# A nanobody interface with an RNase H-like domain from Austropuccinia psidii

The target is the reverse transcriptase/retrotransposon-derived protein RNase H-like domain-containing protein of Austropuccinia psidii MF-1.

Target sequence: MTEERVKAYEELEDSLTNAPFLLIPDSKVPFKLYIDACGEGLGAELHQTQIINDKSVEGPICFISRQIKPTEARYGESQVEFLCLVWSLEKLHYYLDGTVFDLITN

Starting nanobody, numbered sequentially along the chain: QVQLQESGGGLVQAGGSLRLSCAASGSILRKRSNGWYRQAPGKQRELVAAIAPNGIPVYANSVKGRFTISRDNAANTVYLQMNSLKPEDTAVYYCNVVKRESSGDPTIYWGQGTQVTVSS

A model of the two together, with the target as the first chain:
Amino acid sequence: MTEERVKAYEELEDSLTNAPFLLIPDSKVPFKLYIDACGEGLGAELHQTQIINDKSVEGPICFISRQIKPTEARYGESQVEFLCLVWSLEKLHYYLDGTVFDLITN
Amino acid sequence: QVQLQESGGGLVQAGGSLRLSCAASGSILRKRSNGWYRQAPGKQRELVAAIAPNGIPVYANSVKGRFTISRDNAANTVYLQMNSLKPEDTAVYYCNVVKRESSGDPTIYWGQGTQVTVSS
Repeated sequence: MTEERVKAYEELEDSLTNAPFLLIPDSKVPFKLYIDACGEGLGAELHQTQIINDKSVEGPICFISRQIKPTEARYGESQVEFLCLVWSLEKLHYYLDGTVFDLITN
Repeated sequence: QVQLQESGGGLVQAGGSLRLSCAASGSILRKRSNGWYRQAPGKQRELVAAIAPNGIPVYANSVKGRFTISRDNAANTVYLQMNSLKPEDTAVYYCNVVKRESSGDPTIYWGQGTQVTVSS
């Protein structure tokens, strides 16, 4: 194997391990649900930690977001956080129904 | 209009248990999202546990394995069973419920809170 081929392989491997990409969900692995809410919007990321090529890799399954509605702008920080949780459980029910998962907030 | 009333708070020694209740009037809690929040002096109100409309429970990492949220449809009541209590669990505990209006927008109703004090 030439030096140029080894270097190209190592650069590709680094790109795959460092680049953001979506994992294919594994139904046997617990989900992690990240939520983040502010006065402008609601956001959530669904993650898993999977074993890929004998390495533990945490990565996203999907991302969801929406803007705060005018009727929601009056809510305080904890209310907006709860709203984000409720909304994300509704949007991600395909993955989360009947499961146990970890909730991660800021 | 929904009215929520928390009960079951009090003074308990570390390692002890308490069961909080959140009784609702004016709306059925079944198939709604319910939550428990707490607020310690000088701190922001934080999520403790929530239960989704389909019954999926969610917990803050600080209480996972020690607290259990549940719902009793017959009593129209949501519970928070708190085991292995620690002094850092000292706070006012609030329950809430999300009711969707005819417009589809959510309205969040809060209870008045119940004090939990855990002595060392």

Every structure and effect described here is a computed prediction, and none rests on a binding measurement.

## The binder's CDR loops

The first variant makes the change T107→I in CDR3 of the starting design, which has no reliable pose and so no assignable contacts. The change is predicted to be deleterious. Trading the threonine hydroxyl for more hydrocarbon leaves the pose unresolved, with no contacts to explain the decline. The starting sequence remains the working design.

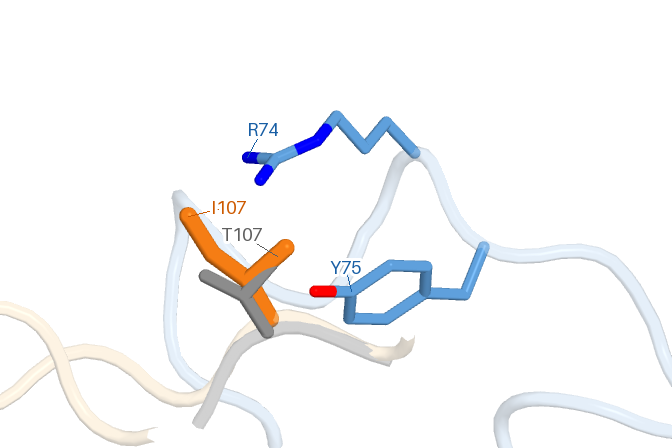
T107→I near target R74 and Y75, with the old side chain in gray, the new one in orange and target residues in blue. In every panel, a dashed line is a polar contact in that particular model; the text follows the consensus of the predictions, so the two can differ.

G35→A/Y59→L adds a methyl group in CDR1 and replaces an aromatic ring in CDR2, again at positions without established contacts. This variant ranks worse and is set aside. Its placement is still uncertain, so no structural cause can be given.

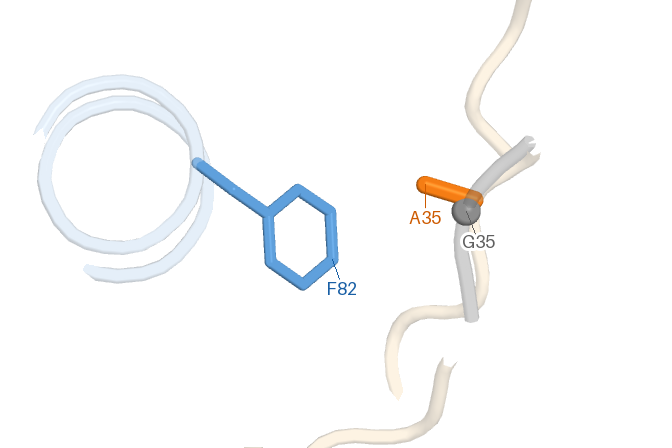
G35→A, shown with target F82.

A52→I/V98→L enlarges a hydrophobic side chain in CDR2 and another in CDR3, neither of which has a known partner. Predicted affinity increases greatly, and this becomes the working design. A defined pose emerges in which binder I52 rests on target L89, while binder L98 lies against F82, L83 and V86 of the same target helix. The larger side chains probably reach and bury a nonpolar surface that alanine and valine cover poorly, although their separate contributions are unknown.

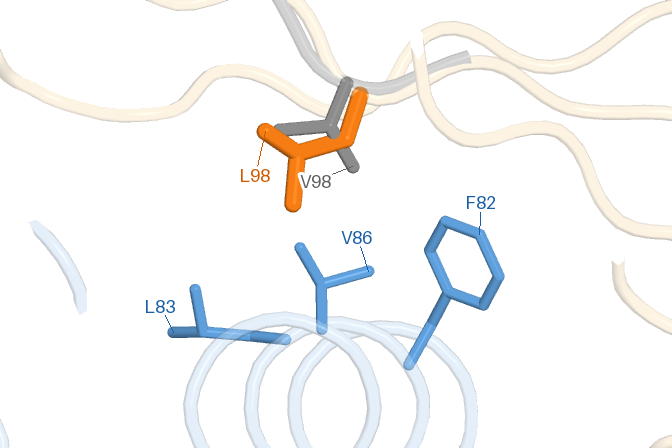
V98→L, shown with target F82, L83 and V86.

## Around target F82 and V86

In the working design, binder N34 in CDR1 grazes target F82, and N96 in CDR3 sits against it. N34→K/N96→W is predicted to be severely damaging and is discarded. The variant has no dependable pose. Tryptophan may crowd the target's ring, or lysine may bring a charge into a confined space, and the pair does not distinguish these possibilities.

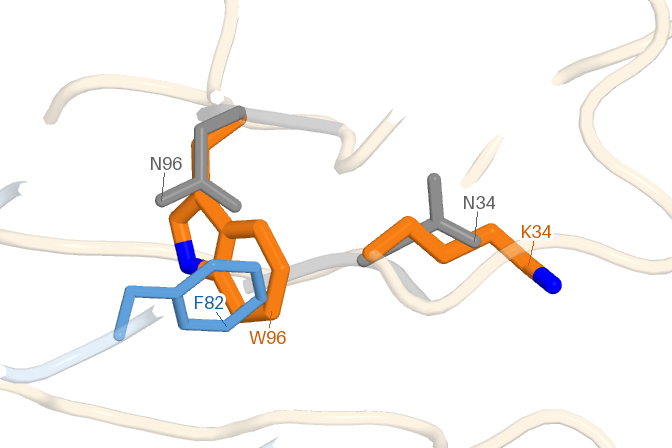
N34→K/N96→W near target F82, with the variant laid onto the earlier design's pose.

S33→T/L98→I alters a CDR1 serine that contacts target V86 and the leucine that covers target F82, L83 and V86. The variant ranks much worse and is not kept. It can no longer be placed reliably on the target. Both new residues branch at the β-carbon, which puts bulk close to the backbone and may spoil the fit against the helix, even though isoleucine and leucine are similarly hydrophobic.

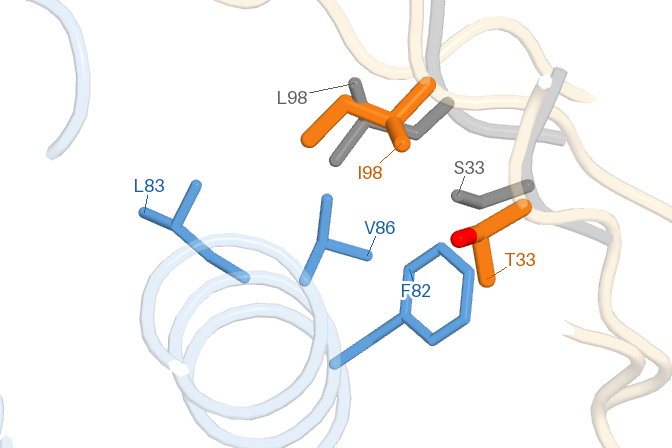
S33→T/L98→I, shown with target F82, L83 and V86.

N96→F changes only the asparagine lying against target F82. It is predicted to impair binding sharply, and N96 is retained. The defined pose is lost once more, this time through a single change. Although aromatic rings often pack well together, this position probably lacks room for one, which could also account for the result with tryptophan.

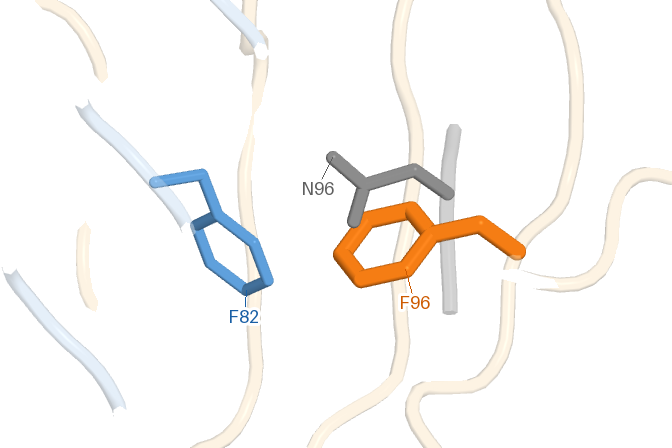
N96→F, shown with target F82.

## CDR3 and the flanks of the interface

Binder P106 in CDR3 contacts target L83 and forms a backbone hydrogen bond to Y75, a target loop residue that binder T107 only brushes. With P106→G/T107→R, predicted affinity decreases, so the working design stands. Glycine keeps the hydrogen bond but loses L83, and arginine still makes only marginal contact with Y75. Elsewhere, binder D105 gains a hydrogen bond to target T71, while binder Y37 loses its contact with target S78. Lost packing and a more flexible loop are plausible causes, though the arginine may contribute.

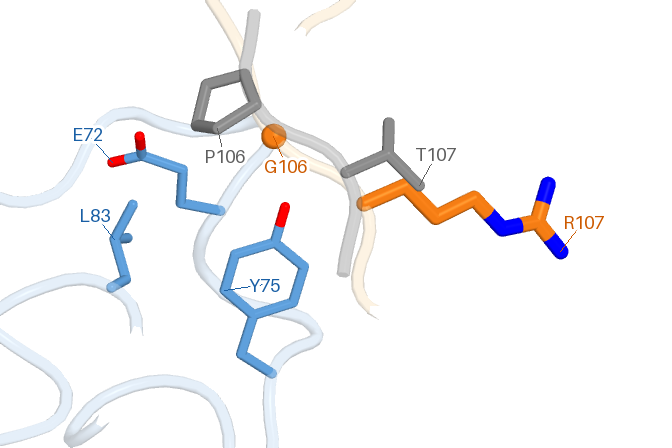
P106→G/T107→R, shown with target E72, Y75 and L83.

P106→Y places a large aromatic residue at the same contact with target Y75 and L83. The change is predicted to be deleterious and is dropped. Tyrosine preserves both interactions and adds a hydrogen bond to target E90, and the backbone of binder G104 gains one to target K69. However, binder Y37 loses its hydrogen bond to target E81, and binder I108 and W110 lose their packing on target F82 and S78, respectively. Accommodating the ring appears to cost more elsewhere than it gains locally.

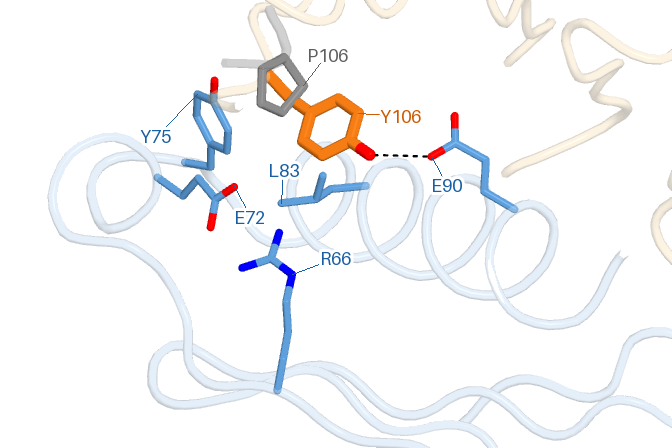
P106→Y, shown with target R66, E72, Y75, L83 and E90.

G35→M/I56→F enlarges a CDR1 glycine that skims target F82 and a CDR2 isoleucine in slight contact with target T99 and F101. The pair is predicted to be highly damaging and is not adopted. No reliable pose remains. Crowding near F82 would fit the earlier result with alanine at position 35, but both variants carry a second change, and here the phenylalanine could be responsible.

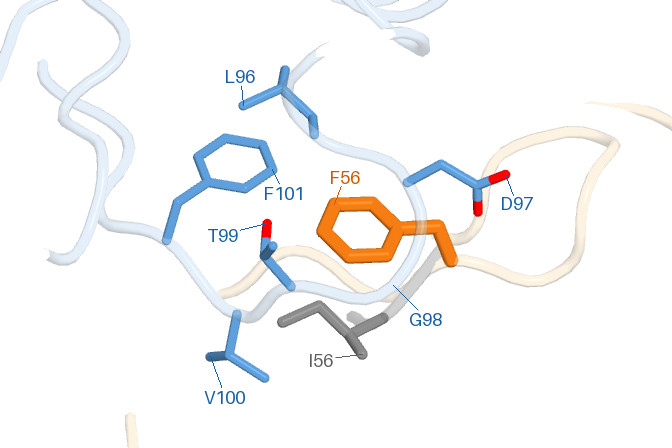
I56→F, shown with target L96, D97, G98, T99, V100 and F101.

S33→N/T107→I replaces the serine on target V86 and the threonine at the edge of target Y75. The variant ranks worse, and both original residues stay. Binder N33 reaches target F82 as well as V86, while I107 remains peripheral. An amide may be poorly suited to this nonpolar surface, but T107→I was already unfavorable alone in the starting design and could explain the decline.

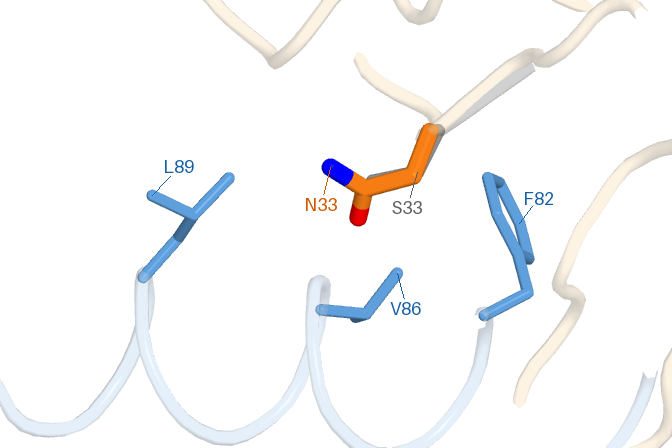
S33→N, shown with target F82, V86 and L89.

L98→V/I108→Y restores the original valine opposite target F82, L83 and V86 and replaces a CDR3 isoleucine lying on target Q79 and F82. Predicted affinity decreases steeply, and the variant is set aside. Like the starting design, it lacks a well-defined pose. This is consistent with a need for leucine's reach at position 98, although a bulky tyrosine beside target F82 may also be disruptive.

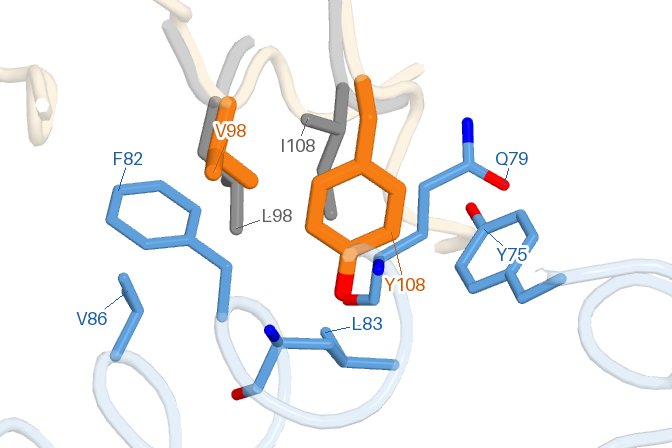
L98→V/I108→Y near target Y75, Q79, F82, L83 and V86, with the variant laid onto the earlier design's pose.

P106→V returns to the proline that meets target Y75 and L83. The change is predicted to be neutral, and proline is kept. Valine maintains both interactions, and hydrogen bonds appear between the binder G104 backbone and target K69 and between binder D105 and target T71, without a net benefit. Taken with the glycine and tyrosine variants, this suggests that a compact nonpolar side chain matters more here than the proline ring itself.

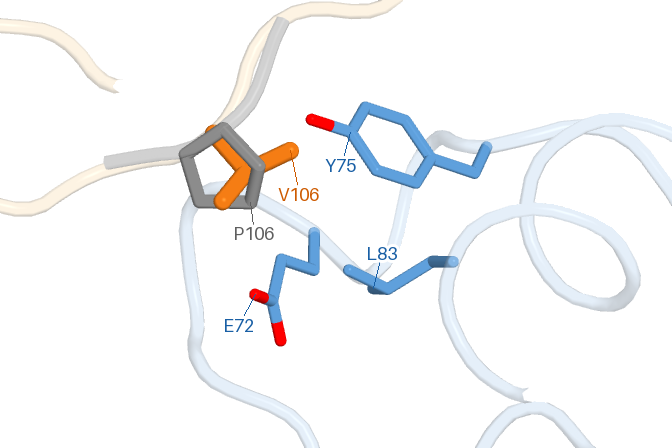
P106→V, shown with target E72, Y75 and L83.

## The CDR2 loop

P57→K replaces a CDR2 proline that has no persistent contact with the target. It is predicted to improve binding and enters the working design. The lysine itself only grazes target F101, but its neighbors engage more closely: binder N54 packs against and hydrogen-bonds to target H93, and binder I56 settles on target L89. Binder Y37 loses contact with target S78. The likely explanation is that removing proline's backbone constraint lets the loop adjust to the helix.

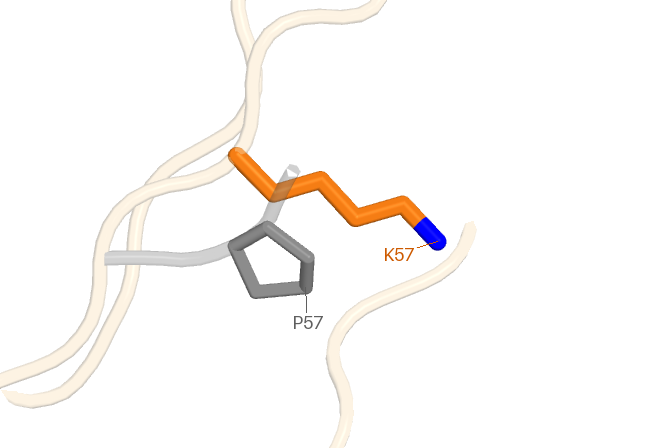
P57→K, with no target residue close enough to be drawn.

P53→S/S103→T changes another CDR2 proline and a CDR3 serine, neither in steady contact with the target. The pair is predicted to be advantageous, and both changes are carried forward. Binder S53 forms a hydrogen bond to target E90, whereas T103 finds no lasting partner, and binder S33 loses a contact with target F82. A hydroxyl suits the glutamate's carboxylate, making serine the more likely source of the gain, although neither change is tested alone.

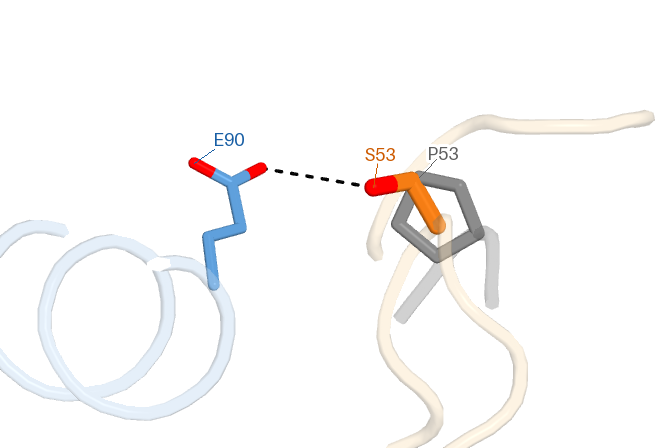
P53→S, shown with target E90.

## The helix face from target Q79 to V86

Binder I108 lies against target Q79 and F82. I108→L is predicted to be tolerated, with no clear advantage, so isoleucine stays. Leucine keeps both contacts, while binder A50 gains packing on target F82 and binder W110 loses it on target S78. This site seems to accept either branching pattern in an aliphatic residue of this size.

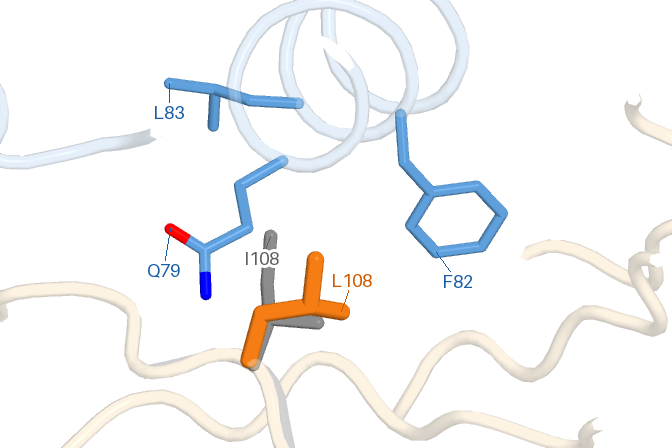
I108→L, shown with target Q79, F82 and L83.

N96→D converts the amide against target F82 into a carboxylate of nearly the same shape. The variant ranks about level with the working design, which is retained. Aspartate still contacts F82, while binder I108 shifts its packing from target F82 to Y75. Set against the aromatic replacements, this suggests that size is a tighter constraint than charge at position 96.

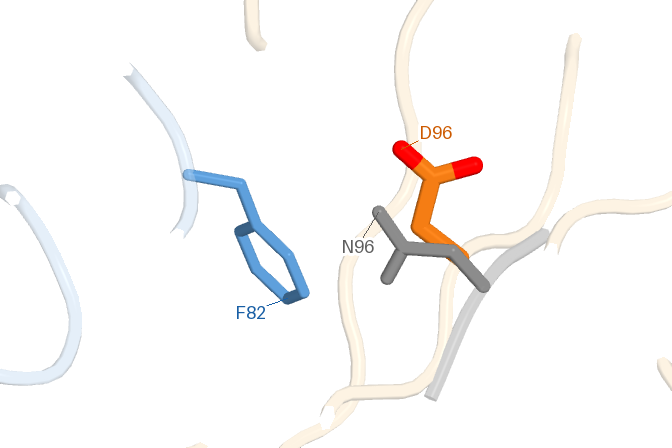
N96→D, shown with target F82.

S33→L/A50→I enlarges the serine on target V86 and a CDR2 alanine that lightly touches target F82 and L85. The pair is predicted to impair binding severely and is not kept. The variant has no trustworthy pose. These small residues probably let the helix approach closely, so extra bulk at either position could obstruct it despite the matching hydrophobic chemistry.

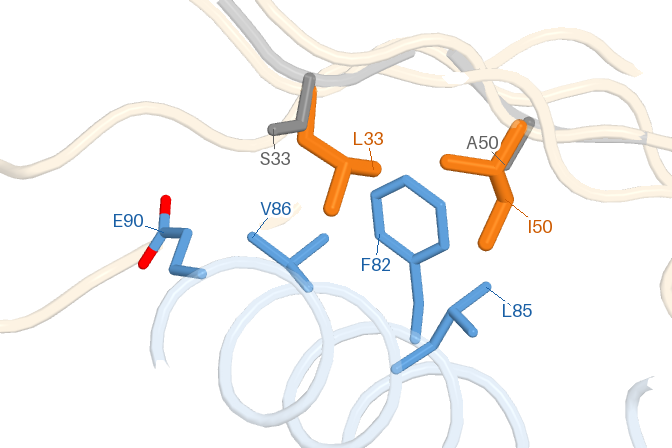
S33→L/A50→I near target F82, L85, V86 and E90, with the variant laid onto the earlier design's pose.

## What the target wants from a binder

The best design carries A52→I/P53→S/P57→K/V98→L/S103→T. It ranks far better than the starting design, and its interface is predicted with moderate confidence.

Final sequence: QVQLQESGGGLVQAGGSLRLSCAASGSILRKRSNGWYRQAPGKQRELVAAIISNGIKVYANSVKGRFTISRDNAANTVYLQMNSLKPEDTAVYYCNVLKRESTGDPTIYWGQGTQVTVSS

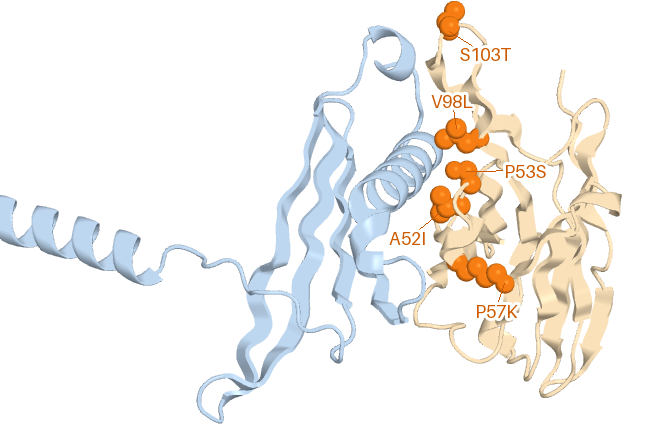
The whole final complex, with the target in pale blue, the binder in pale orange and side chains that differ from the start as orange spheres.

The predictions favor close aliphatic packing on the target's hydrophobic helix face. Binder L98 covers target F82, L83 and V86, and binder I52 covers target V86 and L89. Binder L47, I56 and V58 extend this surface over target L85, L89, L96, F101 and L103. Position 108 accepts isoleucine or leucine, and position 106 accepts proline or valine, with its backbone hydrogen-bonded to target Y75.

Around this core, the predictions favor polar partners and a CDR2 loop relieved of its prolines. Binder S53 and R100 meet target E90 through a hydrogen bond and a salt bridge, respectively, and binder N54 hydrogen-bonds to target H93 and the L89 backbone. Binder Y37 and D105 hydrogen-bond to target E81 and T71, respectively, while binder K64 forms a salt bridge with target D102. Most of these partners are seen in the model without being tested by a change.

The clearest feature to avoid is excess bulk, particularly an aromatic ring at binder position 96, where asparagine or aspartate fits, or tyrosine at 106. With less certainty, because the changes come in pairs, the predictions also favor keeping binder S33, G35 and A50 small, retaining N34 and T107, and avoiding β-branched replacements for L98.